# Shaping an antibody Fv against a metal-dependent transcriptional regulator

The target, a metal-dependent transcriptional regulator from Alicyclobacillus (possibly a single domain): MPFSPTQEDYLEAIWDLTMRHGYVRVKDVATTLEINSSAVSKMIEKLHKDGIVERRRYMGFRMTPDGYQRGQKLHERRTVIKAFLERMELDSSDTVHQTVEGVEHYVSDEVLNNMRHFLDFIQLHPQWWEQYRNWRKFDNVQNEDVQNDESFNP

The starting Fv: VH: QVQLQQSGAELARPGASVKLSCKASGYTFTKYNINWVKQRTGQGLEWIGEIEPSTGKIYYNEKFKGKATLTADKSSSTAYMQLSSLTSEDSAVYFCTRIGDNIEDDTFQFDYWGQGTLVTVSA VL: QAVVTQESALTTSPGETVTLTCRSSTGAVTDRRNANWVQEKPDHLFTGLIGGTSNRVPGVPARFSGSLIGDKAALTITGAQTEDEAIYFCALLLEGTIVFGGGTKLTVL

Co-folded model of the target and the binder:
């Protein structure tokens, strides 16, 4: 059964928190996702009914084996998208982060697989990747050279 | 202004049953869980169990399964505990206590306590 | 079976700081054990003080604080008062069961 983008955000947060802490508290998810605890509690109950998390009274909750597998898939998706965007050498790490958050829910398995293949290709073909990087830098160097040429014109 | 008002003292014979009540006021009964605790004279506390009034879900101390039965009536905002097959070991003061909001923190507090109900079992 | 252990008795004086401890036979007391502290005064007057290790129940004086010290939960009374003379119970959440300690009788002289 597919998850909504909101459910995926919960799964990714819970997966990450489970990996780091074992059991996860409602307030930890609320802080991570910047939402109120009552909304988190309602979603956790739904995920519990769907067999995605298991709840231990007053100790919090953690992913079931099924939940863990689904969360791991989402984490791997995020990793591929992040790696792809990092190859674009964007202005800042904040830009990469914001872009991943904005698009990850809409990246189909087909798109993700093609992103993965592209990353494999450029790793196996460094001369091709170097040509692309040099082409991209040409605009910056050309703008600097034009400015310097004006300085030297007689 | 949160109050837990417990029913009066009980005198019972061995083998009988008694039903204790704990009437809540000053808050929304279904938002907070009720716990029951036993204290024998000059001794410490034993946790009996917890009931969620919203769902009817009950958590028992294994020691008290078969001895205690917890129920709650949403319409009267009252929690109940029935003690069955009474013996002299059941003579004690029994308390109800409220668990504070445990959903937001996944924690608990015993915040408000009833005044206790003395149960005396004698031939 | 899990045992929760507290000092049986402690004596302090008005104005002094006293710390009561609470430990588990099954390992360190972490904030996941949900330490609770409850005060019993004469005539079975129970008052909740602390839950979730460090969260004061509303209306509890600020001189009561809860914390973790080493492998134990702790209740600290900063500036003890004569009315603080009471029995103090801790309770821990141990594998889904709430387990009380034996209680500490605090005397304030």
């Amino acid at each position: 059964m597919p998850f909504s983008p909101t459910q995926e955000d919960y799964l990714e947060a819970i997966w990450d928190l489970t990996m780091r802490h074992g059991y996860v508290r409602v307030k930890d998810v609320a802080t991570t996702l910047e939402i109120n605890s009552s909304a988190v509690s309602k979603m956790i109950e739904k995920l519990h009914k769907d067999g995605i998390v298991e709840r231990r009274r007053y100790m919090g909750f953690r992913m079931t084996p099924d939940g863990y597998q689904r969360g791991q898939k989402l984490h791997e998706r995020r990793t591929v998208i992040k790696a792809f965007l990092e190859r674009m050498e964007l202005d800042s790490s904040d830009t990469v982060h914001q872009t991943v958050e904005g698009v990850e829910h809409y990246v189909s398995d087909e798109v993700l697989n093609n992103m993965r293949h592209f990353l494999d290709f450029i790793q196996l073909h460094p001369q091709w990747w170097e040509q692309y990087r040099n082409w991209r830098k040409f605009d910056n160097v050309q703008n600097e050279d034009v400015q310097n040429d004006e300085s030297f014109n007689p | 202004q949160v109050q837990l008002q417990q029913s009066g003292a009980e005198l019972a014979r061995p083998g009988a049953s008694v039903k204790l009540s704990c009437k809540a006021s000053g808050y929304t009964f279904t938002k907070y869980n009720i716990n029951w605790v036993k204290q024998r004279t000059g001794q410490g506390l034993e946790w009996i169990g917890e009931i969620e009034p919203s769902t009817g879900k009950i958590y028992y101390n294994e020691k008290f399964k078969g001895k205690a039965t917890l129920t709650a009536d949403k319409s009267s905002s009252t929690a109940y505990m029935q003690l069955s097959s009474l013996t002299s070991e059941d003579s004690a003061v029994y308390f109800c206590t409220r668990i504070g909001d445990n959903i937001e923190d996944d924690t608990f507090q015993f915040d408000y306590w009833g005044q206790g109900t003395l149960v005396t079992v004698s031939a | 079976q899990a045992v929760v252990t507290q000092e049986s008795a402690l004596t302090t004086s008005p104005g002094e700081t006293v710390t009561l401890t609470c430990r588990s036979s099954t390992g360190a007391v972490t904030d996941r054990r949900n330490a609770n502290w409850v005060q019993e005064k004469p005539d079975h007057l129970f008052t909740g003080l602390i839950g979730g290790t460090s969260n004061r129940v509303p209306g509890v004086p600020a001189r009561f604080s809860g914390s973790l010290i080493g492998d134990k939960a702790a209740l600290t009374i900063t500036g003890a008062q004569t009315e603080d003379e009471a029995i103090y119970f801790c309770a821990l959440l141990l594998e889904g069961t709430i387990v009380f300690g034996g209680g500490t009788k605090l005397t304030v002289l």

The site combines the target's Tyr23–Lys27 stretch, a helix bearing Ser37, and a strand-and-loop segment from Arg55 to Gly60. It is rich in positive charge, with Tyr58 and Met59 offering nonpolar surface. Binder residues are marked VH or VL, unmarked residues belong to the target, and numbering runs sequentially along each chain.

Every structure and outcome here is computed, and none has been tested by experiment. Each round alters the incumbent, the best design so far, and is compared with it.

## Around Tyr58 and Tyr23

Round 1: what do two new tyrosines do in VH E50Y + VL G96Y?

Result: predicted binding is about the same, and the incumbent stays. VH Glu50 has a salt bridge to Arg57 and a hydrogen bond to Tyr58, while the VL Gly96 backbone bonds to Arg57. In a shifted pose these give way to packing: VH Tyr50 against Tyr58 and Met59, and VL Tyr96 against Arg56, Met59 and Arg62. The new surface may simply offset the lost bonds.

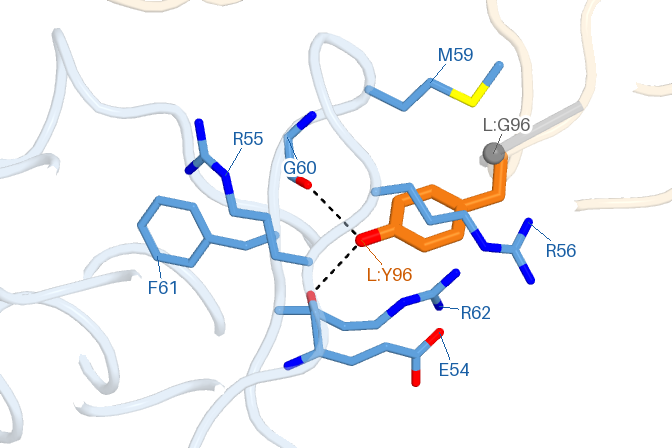
VL G96Y near the target's Arg56, Met59 and Arg62, with the old binder laid onto the new pose, the old side chain gray, the new one orange and target residues blue. Dashes in these pictures mark polar contacts in a single prediction; the discussion ignores those that don't recur across predictions.

Round 2: how does VL R32G + VL E95D compare?

Result: there is no clear predicted difference, so neither change is kept. VL Arg32 rests against Tyr23, whereas glycine only grazes Arg25. VL position 95 makes no lasting contact with either acid. The arginine's packing seems dispensable at this stage.

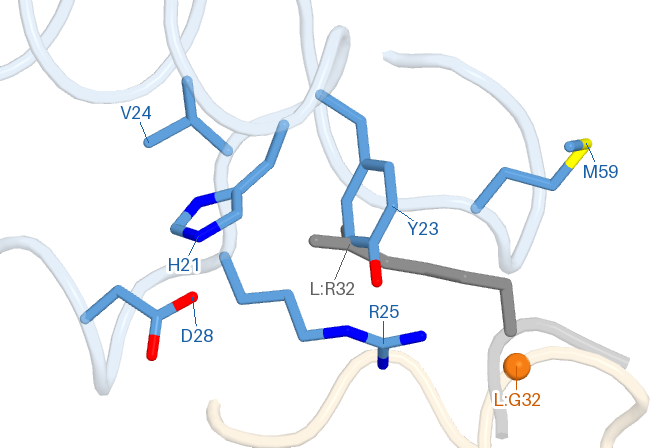
VL R32G beside the target's Tyr23, Arg25 and Asp28.

Round 3: what happens with VH N102M + VL L93R?

Result: the pair is predicted to weaken binding and is dropped. VH Asn102 has no stable contact, but VL Leu93 lies against Tyr58 and Met59. The variant cannot be placed reliably. A positive charge plausibly suits this nonpolar patch poorly, though the methionine may also contribute.

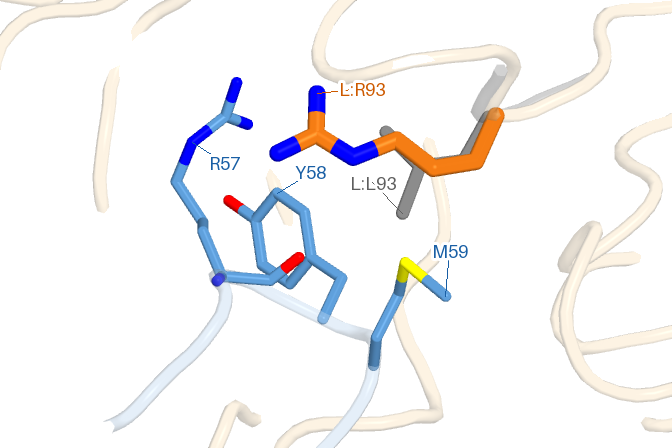
VL L93R, laid onto the earlier pose, near the target's Arg57, Tyr58 and Met59.

Round 4: what follows from VH Y59F + VL R32L?

Result: predicted binding holds level, leaving the incumbent in place. VH Phe59 packs on Arg57 as the tyrosine does, suggesting that the hydroxyl adds little. VL Leu32 gives up the Tyr23 contact, again with no apparent cost.

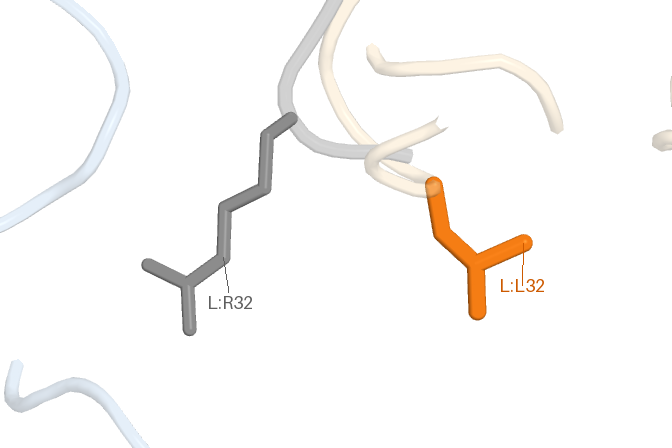
VL R32L, with the old binder laid onto the new pose and no target residue near enough to draw.

Round 5: how does the site take VH N33Y + VL R32E?

Result: these changes probably weaken predicted binding and are set aside. They replace VH Asn33, which hydrogen-bonds to Tyr58, and the arginine beside Tyr23. No trustworthy pose emerges. Since VL position 32 has tolerated two substitutions, crowding by VH Tyr33 is a reasonable suspect, but the charge reversal cannot be excluded.

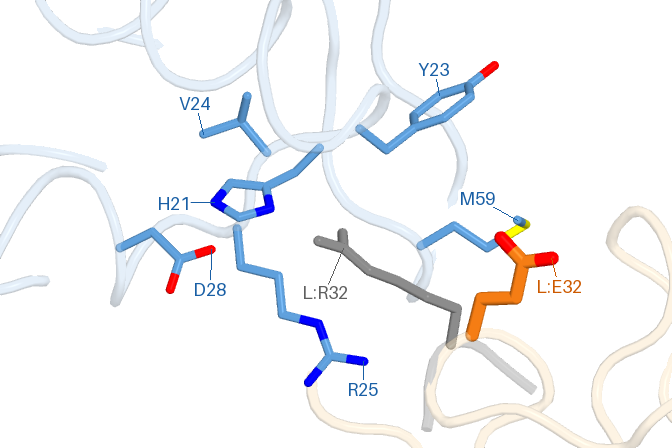
VL R32E, laid onto the earlier pose, beside the target's Tyr23, Arg25 and Asp28.

## The CDR3 loops and their neighbors

Round 6: what does VH T107G + VH F108L do to CDR-H3?

Result: it is predicted to weaken binding, and the incumbent remains. VH Thr107 only brushes Arg25 and Tyr58, while VH Phe108 packs against Tyr58. The variant's placement is uncertain. Leucine lacks the flat aromatic face, and glycine may loosen the loop, so either could be responsible.

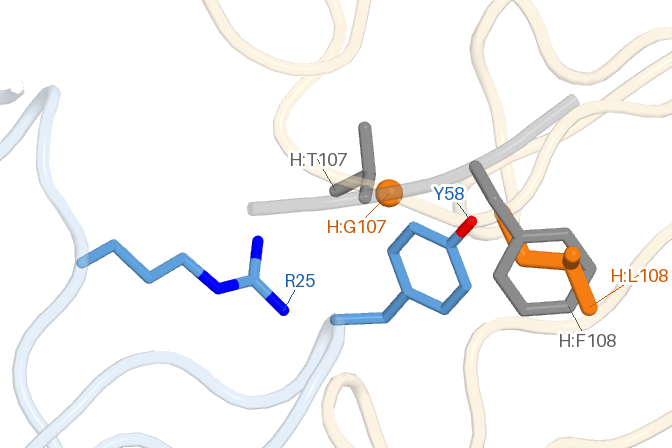
VH T107G + VH F108L, laid onto the earlier pose, near the target's Arg25 and Tyr58.

Round 7: what about VH D101Y + VL G96D?

Result: this pair is predicted to strengthen binding and joins the incumbent. VH Asp101 has no steady partner, but tyrosine there reaches Tyr58. VL Asp96 keeps the backbone bond to Arg57 and adds a salt bridge to Arg56. Elsewhere, VH Asp106 gains contact with Met59, and VL Arg32 pairs with Asp28. Both new side chains complement their partners, so the credit cannot be divided.

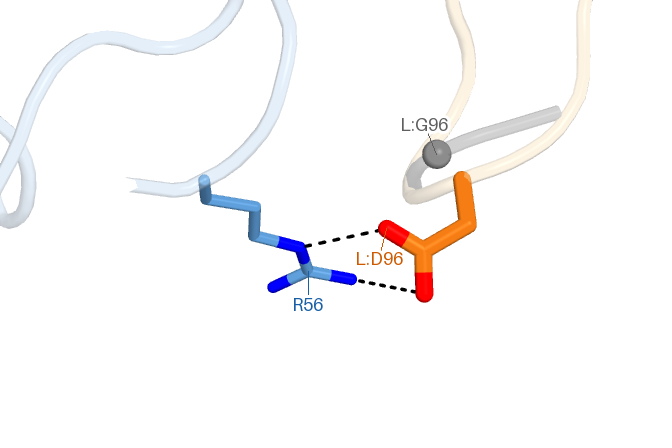
VL G96D beside the target's Arg56, with the old binder laid onto the new pose.

Round 8: what is the effect of VH Y59W + VH F108T?

Result: binding is predicted to weaken greatly, and both changes are discarded. The ring against Arg57 grows, the VH Phe108 ring against Tyr58 disappears, and no dependable pose remains. Together with round 6, this suggests that the phenylalanine matters, although tryptophan may also be too bulky.

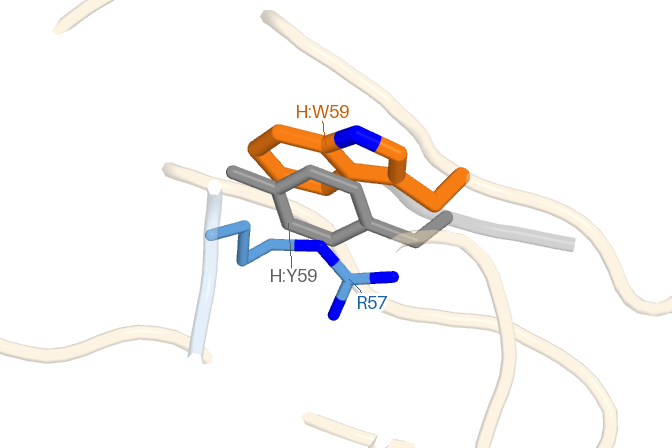
VH Y59W next to the target's Arg57.

Round 9: how does VH Y59H + VL R32K fare?

Result: the incumbent stays, as the pair is predicted to weaken binding. VH His59 still packs on Arg57 and adds a hydrogen bond. However, VL Arg32 by now bonds to the Tyr23 backbone, lies against the like-charged Arg25 and pairs with Asp28, whereas lysine merely packs on Tyr23. Salt bridges from VL Asp31 to Arg25 and VL Asp96 to Arg56 also vanish. The arginine may matter more now that it supports a polar network.

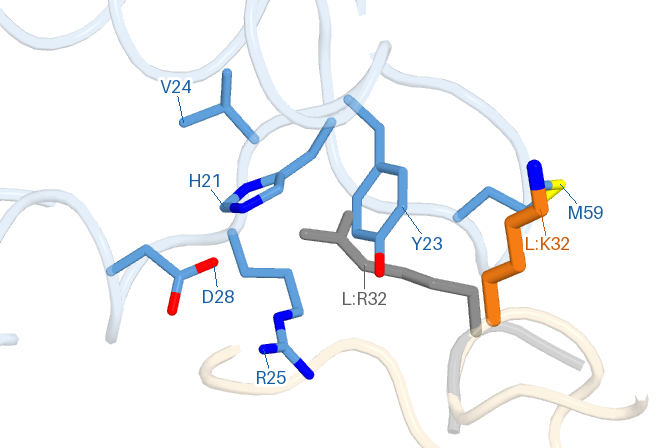
VL R32K among the target's Tyr23, Arg25 and Asp28.

Round 10: where does VH E104D + VL D96G lead?

Result: it is predicted to weaken binding and is not adopted. VH Asp104 retains the backbone bonds to Val26 and Lys27, but the shorter acid loses contact with Ser37. Restoring VL Gly96 removes the Arg56 salt bridge and the Arg57 backbone bond. This fits a useful role for VL Asp96 without isolating it.

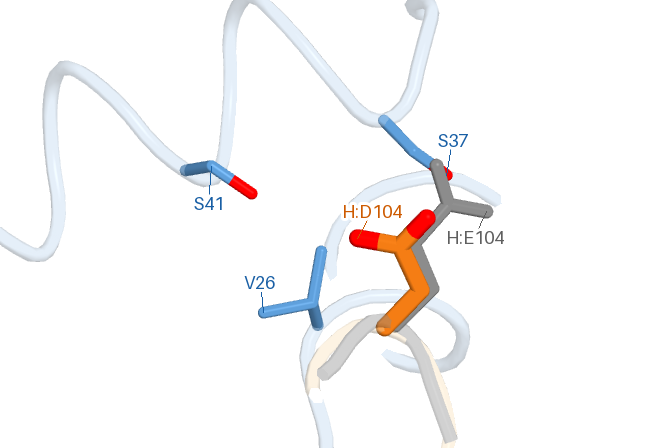
VH E104D near the target's Val26, Ser37 and Ser41.

## Between Arg25 and Arg57

Round 11: what comes of VH D106Y + VH F108N?

Result: the changes are predicted to weaken binding sharply and are left behind. VH Asp106 sits among Arg25, Tyr58, Met59 and Gly60 and forms a salt bridge to Arg55. The variant has no reliable pose. Tyrosine may overfill that space, and once again the VH Phe108 ring is missing.

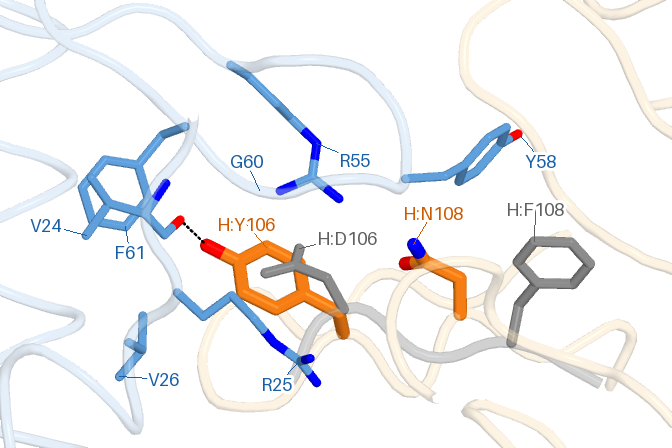
VH D106Y + VH F108N near the target's Arg25, Arg55, Tyr58 and Gly60.

Round 12: and what of VH I34M + VH D106T?

Result: the pair is predicted to strengthen binding, and both changes carry forward. VH position 34 has no steady target contact before or after. VH Thr106 gives up the Arg55 salt bridge but stays against Arg25 and Met59. VL Arg32 loses Asp28 while gaining packing on Tyr23 and Met59 and a bond to the Met59 backbone. The contacts do not fully explain the gain, but small size may matter more than charge at VH position 106.

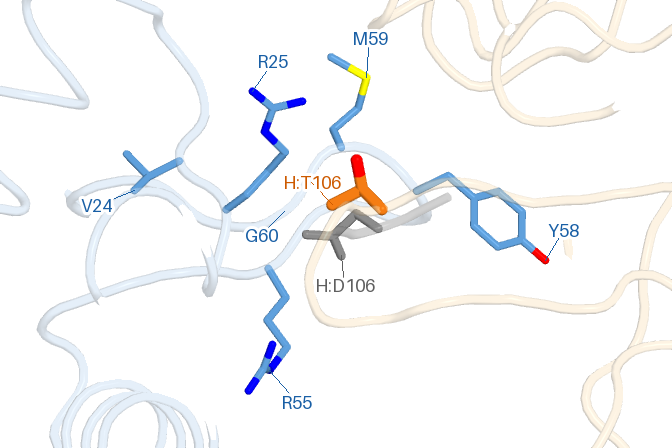
VH D106T near the target's Arg25, Arg55 and Met59.

Round 13: what does VH E52F + VH I103E bring?

Result: it is predicted to strengthen binding and becomes the incumbent. VH Glu52 has no regular partner, whereas phenylalanine packs against Arg57 and Tyr58. VH Ile103 only skims Val26 and Arg55, but glutamate forms a salt bridge to Arg55, replacing the one lost in round 12. VH Trp47 also meets Arg57, and VH Glu104 bonds to Ser37. Either change, or both, could account for the gain.

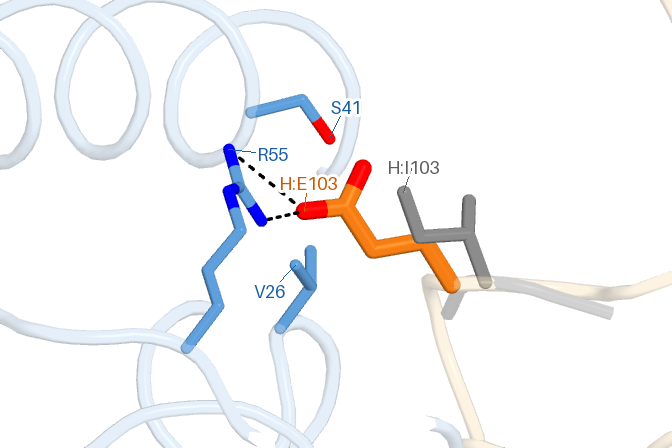
VH I103E near the target's Val26, Ser41 and Arg55.

Round 14: how does the interface respond to VH Y59R + VH D105P?

Result: binding is predicted to weaken severely, so the incumbent stands. VH Tyr59 packs on Arg57 and VH Asp105 on Lys27, but the variant cannot be positioned with confidence. Arginine could repel Arg57, while proline removes an acid and may distort the backbone beside VH Glu104.

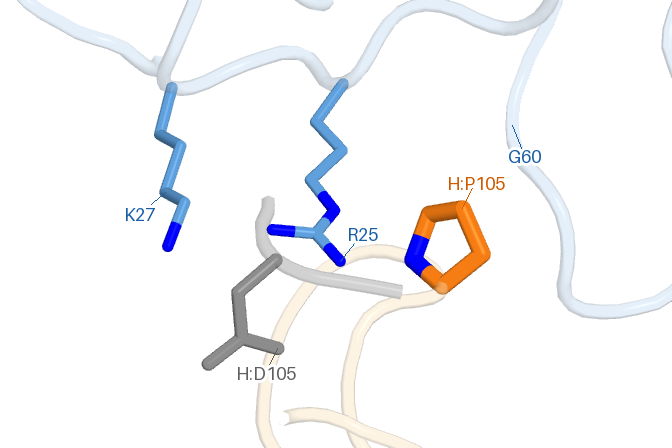
VH D105P, laid onto the earlier pose, near the target's Arg25, Lys27 and Gly60.

## The whole interface

The best design comes from round 13 and carries VH I34M + E52F + D101Y + I103E + D106T, together with VL G96D. It is predicted to bind far more strongly than the start, with moderate confidence in the modelled interface.

Its sequence: VH: QVQLQQSGAELARPGASVKLSCKASGYTFTKYNMNWVKQRTGQGLEWIGEIFPSTGKIYYNEKFKGKATLTADKSSSTAYMQLSSLTSEDSAVYFCTRIGYNEEDTTFQFDYWGQGTLVTVSA VL: QAVVTQESALTTSPGETVTLTCRSSTGAVTDRRNANWVQEKPDHLFTGLIGGTSNRVPGVPARFSGSLIGDKAALTITGAQTEDEAIYFCALLLEDTIVFGGGTKLTVL

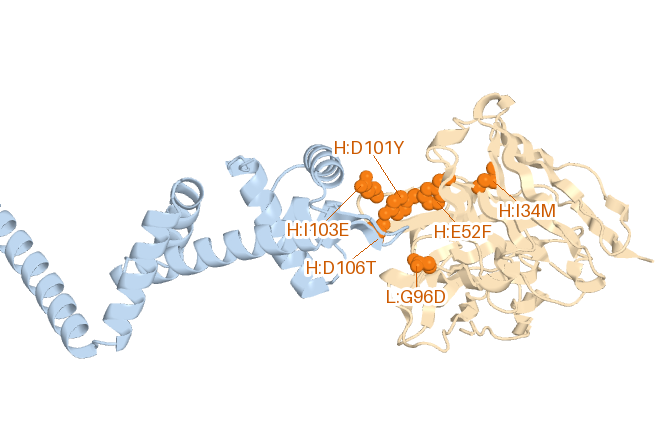
The final complex, with the target pale blue, the binder pale orange and side chains that differ from the start as orange spheres.

What does this target want? Because changes come in pairs, individual preferences are inferences. The predictions favor a largely aromatic enclosure for Tyr58, built from VH Phe52, Ile99, Tyr101 and Phe108, with hydrogen bonds from VH Asn33 and Glu50. They favor acids facing the arginines: VH Glu103 for Arg55, VL Asp96 for Arg56 and VH Glu50 for Arg57, which also takes a tyrosine or phenylalanine ring from VH position 59.

Toward the site's other side, they favor VH Glu104 reaching Ser37 while its backbone holds Val26 and Lys27, a compact VH Thr106, and VL Arg32 bonding to the backbone of Tyr23 and Met59. They argue against replacing VH Phe108 with a smaller, nonaromatic residue, adding arginine near Arg57 or Tyr58, crowding VH position 106, or placing proline at VH position 105.